Biochemist: The target is a CENP-V/GFA domain-containing protein from Pseudomonadota, possibly just one domain of it: MSDIYQGSCLCTAVRYELQTAPKAVSHCHCSQCRKGHGALFATYGSVPRGALRILEGADYLTEYPSSESVLRAFCARCGSSLFWSRSQGEFADWISVALATLDTPFTPQKHKHIHLDSAVHGYPHT

The starting binder is a nanobody: QVQLQESGGGLVQAGGSLRLSCAASGNISNILSTGWYRQAPGKEREFVASIQRRGRTNYADSVKGRFTISRDNAKNTVYLQMNSLKPEDTAVYYCAVRRLNTTRGYIVEEYWGQGTQVTVSS

The predicted pose of the binder on its target:
């Protein structure tokens, strides 16, 4: 099933499916991504909102408005960060998925690091 | 479709209290949050308070300590208790619901009530 990608939160209560391969893959070092994931950076890939299907656990999805138009979805049961989206504006029809939560193998053809000026110092280069 | 009906508005003296209600009906599955917003004449609509599906609440700084949002799941109703009202609180108050539609992808739908007037006289 080469065009279907499945993923889940840590406790597996939320399970999702991508109907297309994620695009615009980036490793974001901004402070919100670091704080939101408890990590040195967060890796996202984007799909159209219609291509992201929630297979189970929609009741556990919670959104945190981390800025005026940015919403971060996570599992209320285990805390896993799953999705990033904008409620309005230029990319509102897209949703970004934390690629570390994919269960289906995915190797992007292109990816890049962004917001390196906010990166934690003293760790290996990108 | 979600239908929202606000009630509980009216005229009150400064320092007084009102309780607003927002009753939801229709397809009320997968509601992510319910919130209150207000709009005074000539001003932009502004956020007042919200309650998320798991109970976390958020408040605008201008109302913290005076307003309390709560929910009765059995009645599908969200309340805004407004205490220590000031003339600056005068506005039309709107209830809004954000609902996750999972049938056709990750689609968040917003539904708004028609509003209820709150007038605080000095």
């Amino acid at each position: 099933m080469s065009d279907i990608y499945q993923g889940s939160c840590l406790c597996t209560a939320v399970r999702y499916e991508l109907q297309t391969a994620p695009k615009a893959v980036s490793h974001c070092h901004c402070s919100q991504c670091r704080k939101g994931h408890g990590a040195l950076f967060a890796t996202y890939g984007s799909v159209p909102r219609g291509a992201l299907r929630i297979l189970e656990g929609a009741d556990y999805l919670t959104e945190y408005p981390s800025s005026e138009s940015v919403l971060r979805a996570f599992c209320a049961r285990c805390g896993s960060s799953l999705f990033w989206s904008r409620s309005q504006g230029e990319f509102a029809d897209w949703i970004s998925v934390a690629l570390a939560t994919l269960d289906t193998p995915f190797t992007p053809q292109k990816h890049k690091h962004i917001h390196l000026d906010s990166a934690v110092h003293g760790y290996p280069h990108t | 479709q979600v239908q929202l009906q606000e009630s509980g508005g009216g005229l009150v003296q400064a320092g007084g209290s009102l309780r607003l209600s927002c009753a939801a009906s229709g397809n009320i599955s997968n509601i992510l949050s319910t919130g209150w917003y207000r709009q005074a004449p000539g001003k932009e609509r502004e956020f007042v308070a919200s309650i998320q599906r798991r109970g976390r609440t958020n408040y605008a700084d201008s109302v913290k300590g005076r307003f309390t949002i709560s929910r009765d799941n059995a009645k599908n109703t969200v309340y805004l208790q407004m205490n220590s009202l000031k003339p600056e609180d005068t506005a039309v108050y709107y209830c809004a619901v954000r609902r996750l539609n999972t049938t056709r992808g990750y689609i968040v739908e917003e539904y708004w009530g028609q509003g209820t007037q709150v007038t605080v006289s000095s």

With both chains numbered sequentially, without antibody numbering, how does it sit?

Structural biologist: All structures and binding effects here are predictions, not measurements. In CDR3, Tyr106 hydrogen-bonds through its backbone to target Arg49 and Leu52, packs against target Leu52, Ile54, Phe83 and Ile95, and hydrogen-bonds to target Glu63. That glutamate also meets binder Leu32 and forms a salt bridge with binder Arg98. From CDR2, Arg53 and Arg54 reach the target's short helix around Asp59.

Biochemist: What happens with Arg98 to Thr and Thr102 to His, both in CDR3?

Structural biologist: The mutant scores below the baseline, our best design so far, and cannot be placed reliably. Arg98 paired with target Glu63, and Thr102 rested on target Ile54. Threonine cannot make that salt bridge and histidine is bulkier, but either substitution could be responsible.

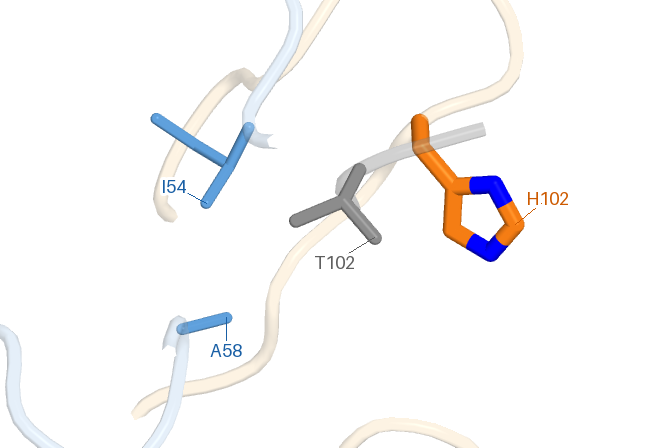
Thr102 to His near target Ile54 and Ala58, with the old side chain gray, the new one orange and target residues blue. Each close-up shows one of several predicted models, with close polar atoms joined by dashes; the text follows the consensus of the predictions, so the two can differ.

Biochemist: And Tyr106 to Leu?

Structural biologist: It scores below the baseline, with an uncertain pose. Leucine suits hydrophobic neighbors like target Phe83 and Ile95, but it probably fills less of the space and has no hydroxyl for target Glu63.

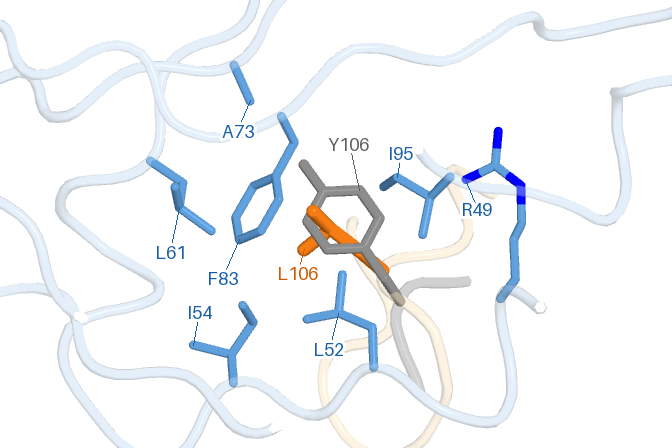
Tyr106 to Leu among target Leu52, Ile54, Phe83 and Ile95.

Biochemist: What about Leu32 to Phe, in CDR1?

Structural biologist: That also scores below the baseline. Leucine lay against target Glu63, whereas this mutant has no dependable placement. A rigid ring may crowd a glutamate that already has two other partners.

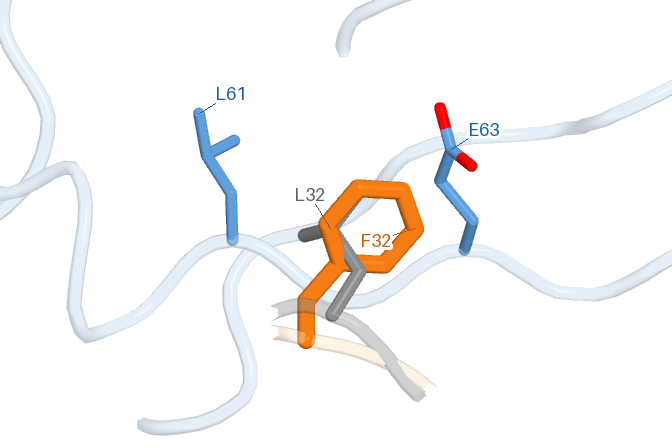
Leu32 to Phe, overlaid on the earlier pose, beside target Leu61 and Glu63.

Biochemist: How does Tyr106 to Trp fare?

Structural biologist: Below the baseline, again without a trustworthy pose. Tryptophan is aromatic, but wider and without the hydroxyl. With leucine's result, this suggests the site selects for tyrosine's shape and polar tip.

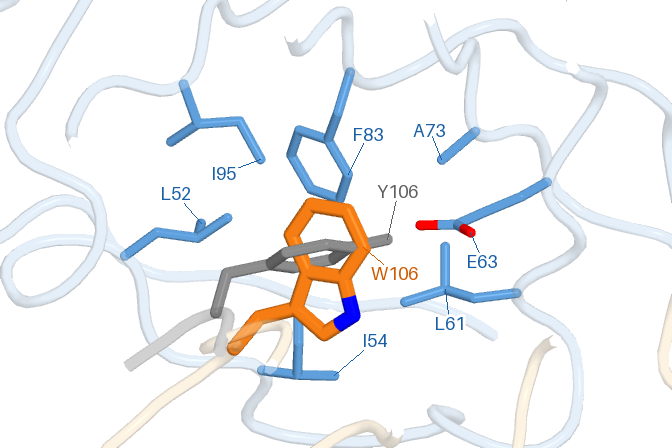
Tyr106 to Trp among target Leu52, Ile54, Glu63 and Phe83.

Biochemist: And Thr57 to Ala, in CDR2?

Structural biologist: It scores far above the baseline and takes its place. Neither residue touches the target consistently, although binder Arg53 gains a hydrogen bond to the backbone of target Asp59. The loop may settle differently, but the contacts hardly explain so large a gain.

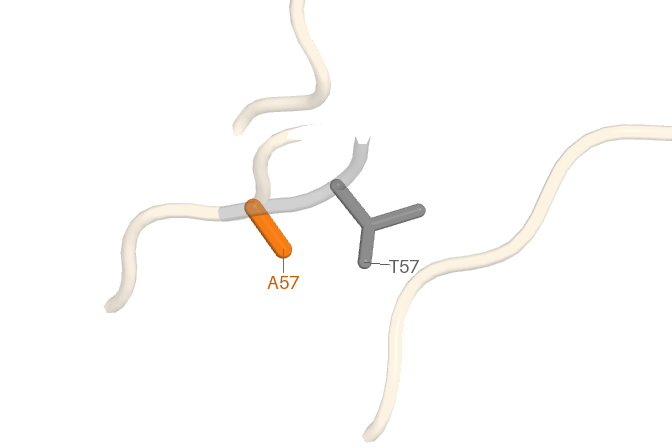
Thr57 to Ala, with no target residue close enough to draw.

Biochemist: With Ala57 in place, what does Arg54 to His do?

Structural biologist: The mutant scores above the baseline, so His54 stays. Arginine hydrogen-bonded to the backbone of target Asp59 and lay against target Ala76. Histidine keeps Ala76 and adds target Thr62, though both it and binder Arg53 go without that backbone bond. A compact ring may simply fit better here.

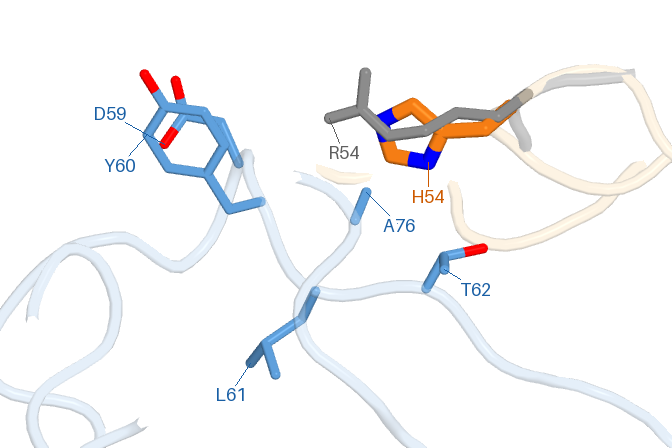
Arg54 to His near target Asp59, Thr62 and Ala76.

Biochemist: What about Gly105 to Leu, in CDR3?

Structural biologist: This one scores far below the baseline, and its position is unresolved. Glycine only grazed target Arg49, Gly50, Leu52 and Arg53. A side chain may lack room there, or may distort the backbone that positions binder Tyr106.

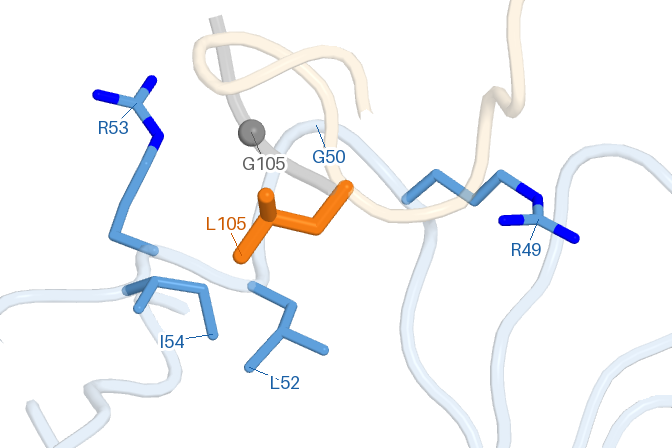
Gly105 to Leu, overlaid on the earlier pose, beside target Arg49, Gly50, Leu52 and Arg53.

Biochemist: And Val108 to Ser, along the same loop?

Structural biologist: Far below the baseline. Valine just brushed target Arg49 and Glu63, and serine makes no lasting contact. That seems too little to explain the drop, so perhaps valine's hydrophobic branch supports the loop itself.

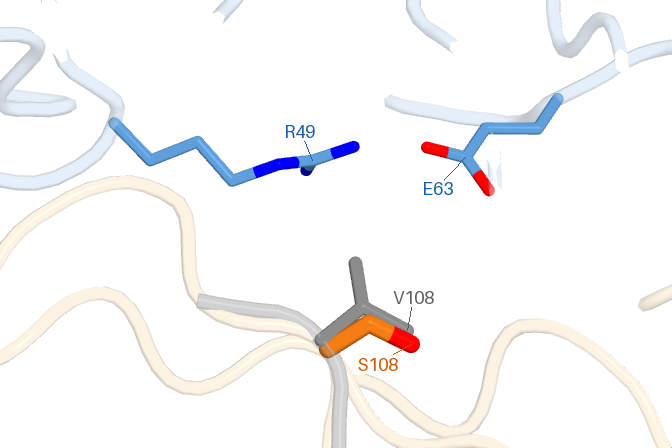
Val108 to Ser near target Arg49 and Glu63.

Biochemist: Suppose we combine Arg53 to Gln with Tyr106 to His?

Structural biologist: The pair scores far below the baseline and yields no reliable complex. Binder Arg53 bonded to the backbone of target Ala58 and Leu61, and glutamine is shorter and neutral. Histidine offers less hydrophobic surface than tyrosine for target Phe83 and Ile95. Their effects cannot be separated.

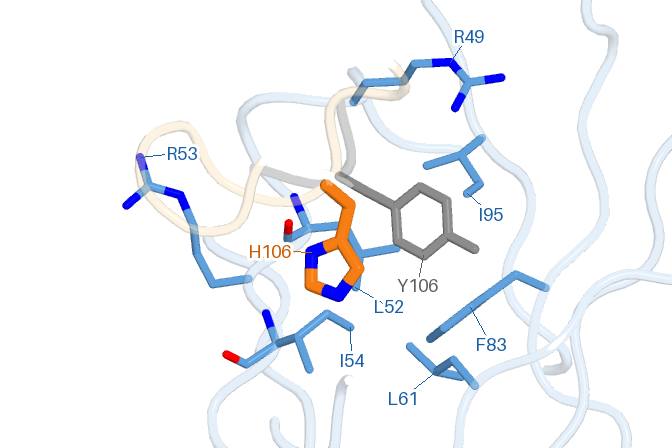
Tyr106 to His, overlaid on the earlier pose, among target Leu52, Ile54, Phe83 and Ile95.

Biochemist: What does Arg56 to Leu do in CDR2?

Structural biologist: It scores above the baseline and is carried forward. Both residues lean on target Tyr64, and leucine plausibly covers the ring without bringing a charge. Binder Arg53 regains its bond to the target Asp59 backbone and reaches target Thr62, while binder Asn30 meets target Ala58. Binder His54 and Ile107 lose touch with target Ala76 and Arg49, respectively.

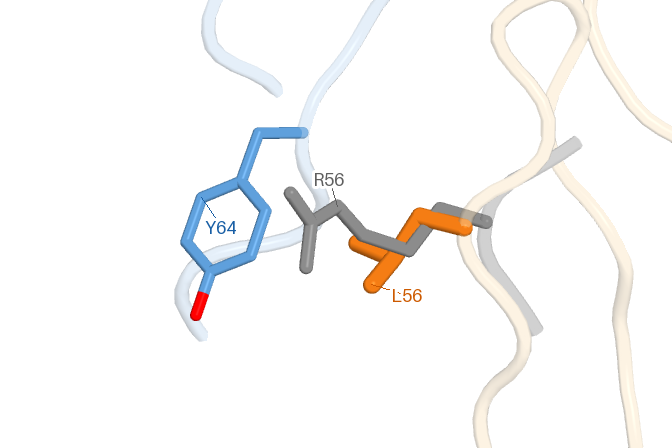
Arg56 to Leu beside target Tyr64.

Biochemist: And Gln52 to Lys, nearby?

Structural biologist: The mutant scores far below the baseline. Glutamine sat against target Pro65, but with lysine the docking is uncertain. A longer, charged side chain may be hard to accommodate against the proline.

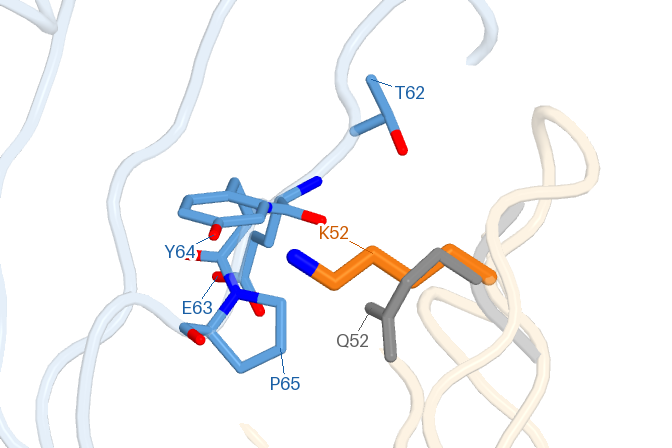
Gln52 to Lys, overlaid on the earlier pose, near target Glu63, Tyr64 and Pro65.

Biochemist: How about Arg53 to Ile by itself?

Structural biologist: It scores far below the baseline. Arginine hydrogen-bonded to the backbone of target Ala58, Asp59 and Leu61, while isoleucine merely skims target Leu61 and Thr62. Binder Asn30 and Gln52 lose their packing too, and binder His54 trades a hydrogen bond to target Thr62 for contact with Ala76. Backbone carbonyls at a helix end welcome positively charged donors, which probably explains arginine's advantage.

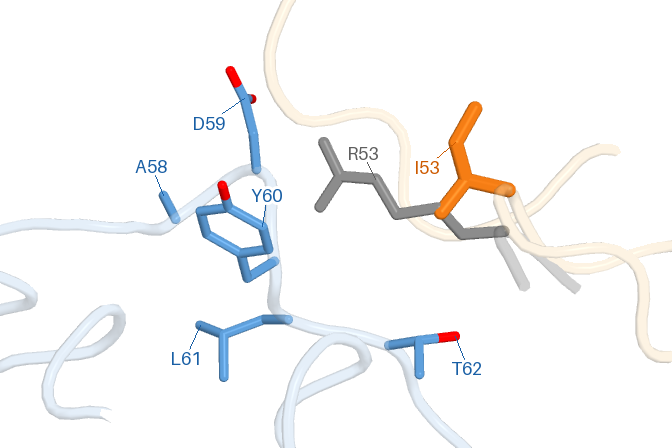
Arg53 to Ile near target Ala58, Asp59, Leu61 and Thr62.

Biochemist: And Ile28 to Thr, in CDR1?

Structural biologist: It scores about level with the baseline, which keeps Ile28. Neither residue engages the target steadily, and the loss of binder Asn30's contact with target Ala58 seems to matter little.

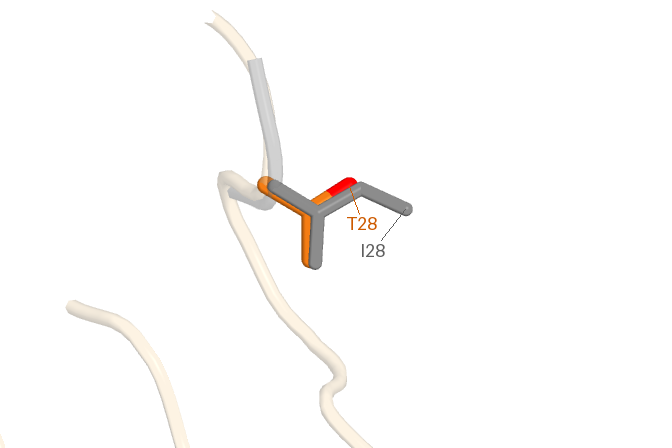
Ile28 to Thr, with no target residue within drawing range.

Biochemist: What about Asn30 to Gly in CDR1 with Asn58 to Ile in CDR2?

Structural biologist: Together they score above the baseline, and both are kept. Glycine gives up the contact with target Ala58. Isoleucine packs against target Pro65, which asparagine only grazed, and binder Arg98 picks up target Leu71. Hydrophobic packing on proline is a plausible benefit, but neither substitution is tested alone.

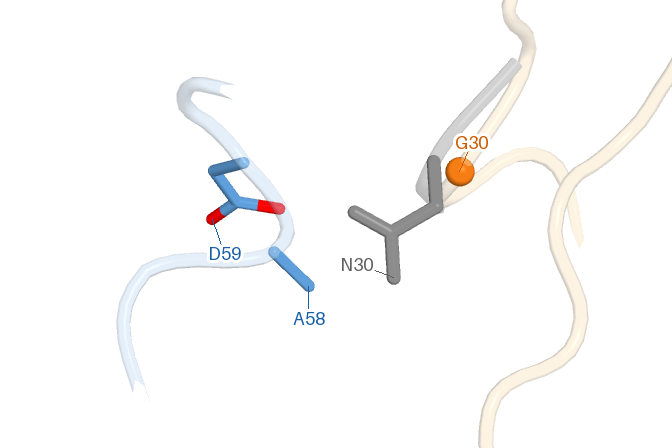
Asn30 to Gly near target Ala58 and Asp59.

Biochemist: And Gly105 to Lys?

Structural biologist: That scores far below the baseline. The binder adopts another pose, where the lysine's backbone bonds to target Arg49, a residue glycine hardly touched. Since leucine also fares poorly, the original arrangement probably needs glycine's small size or flexibility.

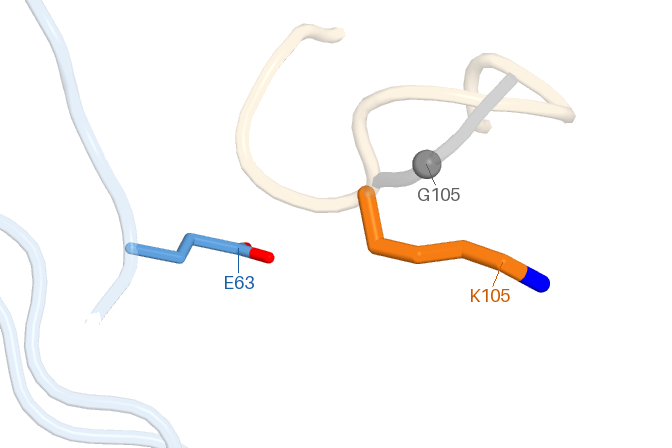
Gly105 to Lys near target Glu63, with the old binder overlaid on the new pose.

Biochemist: What happens with Arg98 to Gln and Arg104 to Asp, in CDR3?

Structural biologist: The mutant scores far below the baseline and docks differently. Arg98's salt bridge to target Glu63 and packing on Leu71 give way to a glutamine hydrogen bond with the target Gly50 backbone. Arg104 lightly touched target Arg49, Gly50 and Arg53, whereas aspartate holds no contact. Losing the salt bridge may matter, though the charge reversal could too.

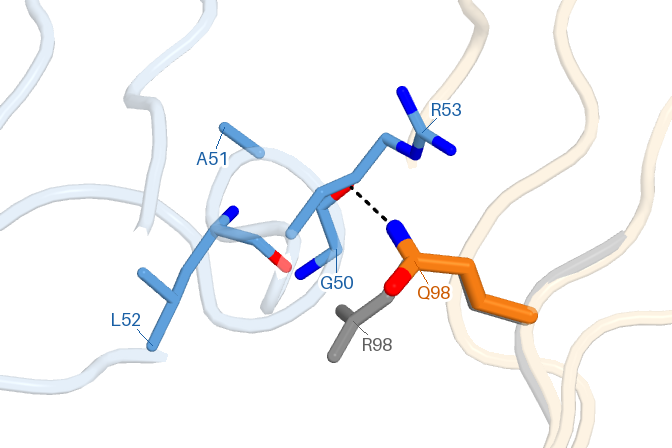
Arg98 to Gln near target Gly50, Ala51, Leu52 and Arg53, with the old binder overlaid on the new pose.

Biochemist: And Tyr106 to Met?

Structural biologist: Far below the baseline, with no credible placement. Methionine is hydrophobic and adaptable, but lacks the ring that lay among target Leu52, Ile54, Phe83 and Ile95, and the hydroxyl for Glu63. As with leucine and tryptophan, hydrophobicity alone appears insufficient.

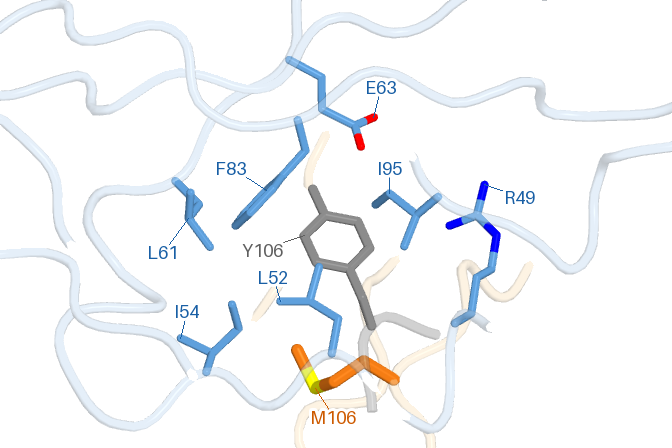
Tyr106 to Met, overlaid on the earlier pose, among target Leu52, Ile54, Glu63, Phe83 and Ile95.

Biochemist: Which design comes out best overall?

Structural biologist: The one carrying Asn30 to Gly, Arg54 to His, Arg56 to Leu, Thr57 to Ala and Asn58 to Ile. It scores far above the start, with a confidently predicted interface.

Its sequence is: QVQLQESGGGLVQAGGSLRLSCAASGNISGILSTGWYRQAPGKEREFVASIQRHGLAIYADSVKGRFTISRDNAKNTVYLQMNSLKPEDTAVYYCAVRRLNTTRGYIVEEYWGQGTQVTVSS

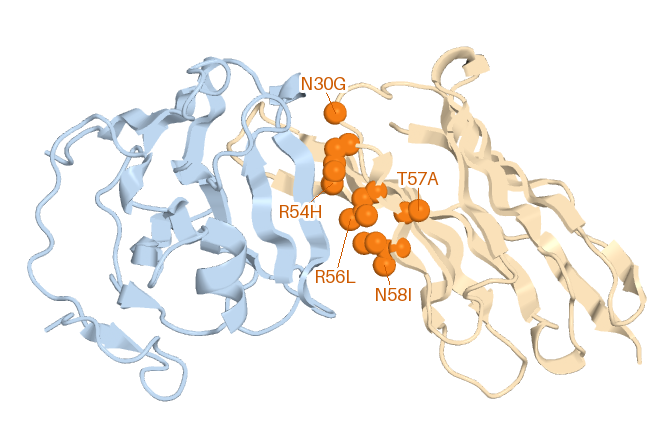
The final complex, with the target pale blue, the binder pale orange and side chains that differ from the start as orange spheres.

Biochemist: So what does this target want from a binder?

Structural biologist: The predictions favor two anchors. Binder Tyr106 lays its ring in the target's hydrophobic patch and bonds to Glu63, while binder Arg53 bonds to the backbone around target Asp59 and pairs with its charge. Target Glu63 also appears to suit binder Leu32 and Arg98, although Arg98 is only ever changed with another residue.

In CDR2, they favor His54 against target Thr62 and Phe74, Leu56 on target Tyr64, Gln52 on target Pro65, and a small Ala57 that seems to act indirectly. Ile58 on that same proline is supported only together with Gly30.

They argue against replacing either anchor, adding a large side chain at binder position 105, or putting phenylalanine at 32, lysine at 52 or serine at 108. Even light contacts can mark positions that matter to predicted binding.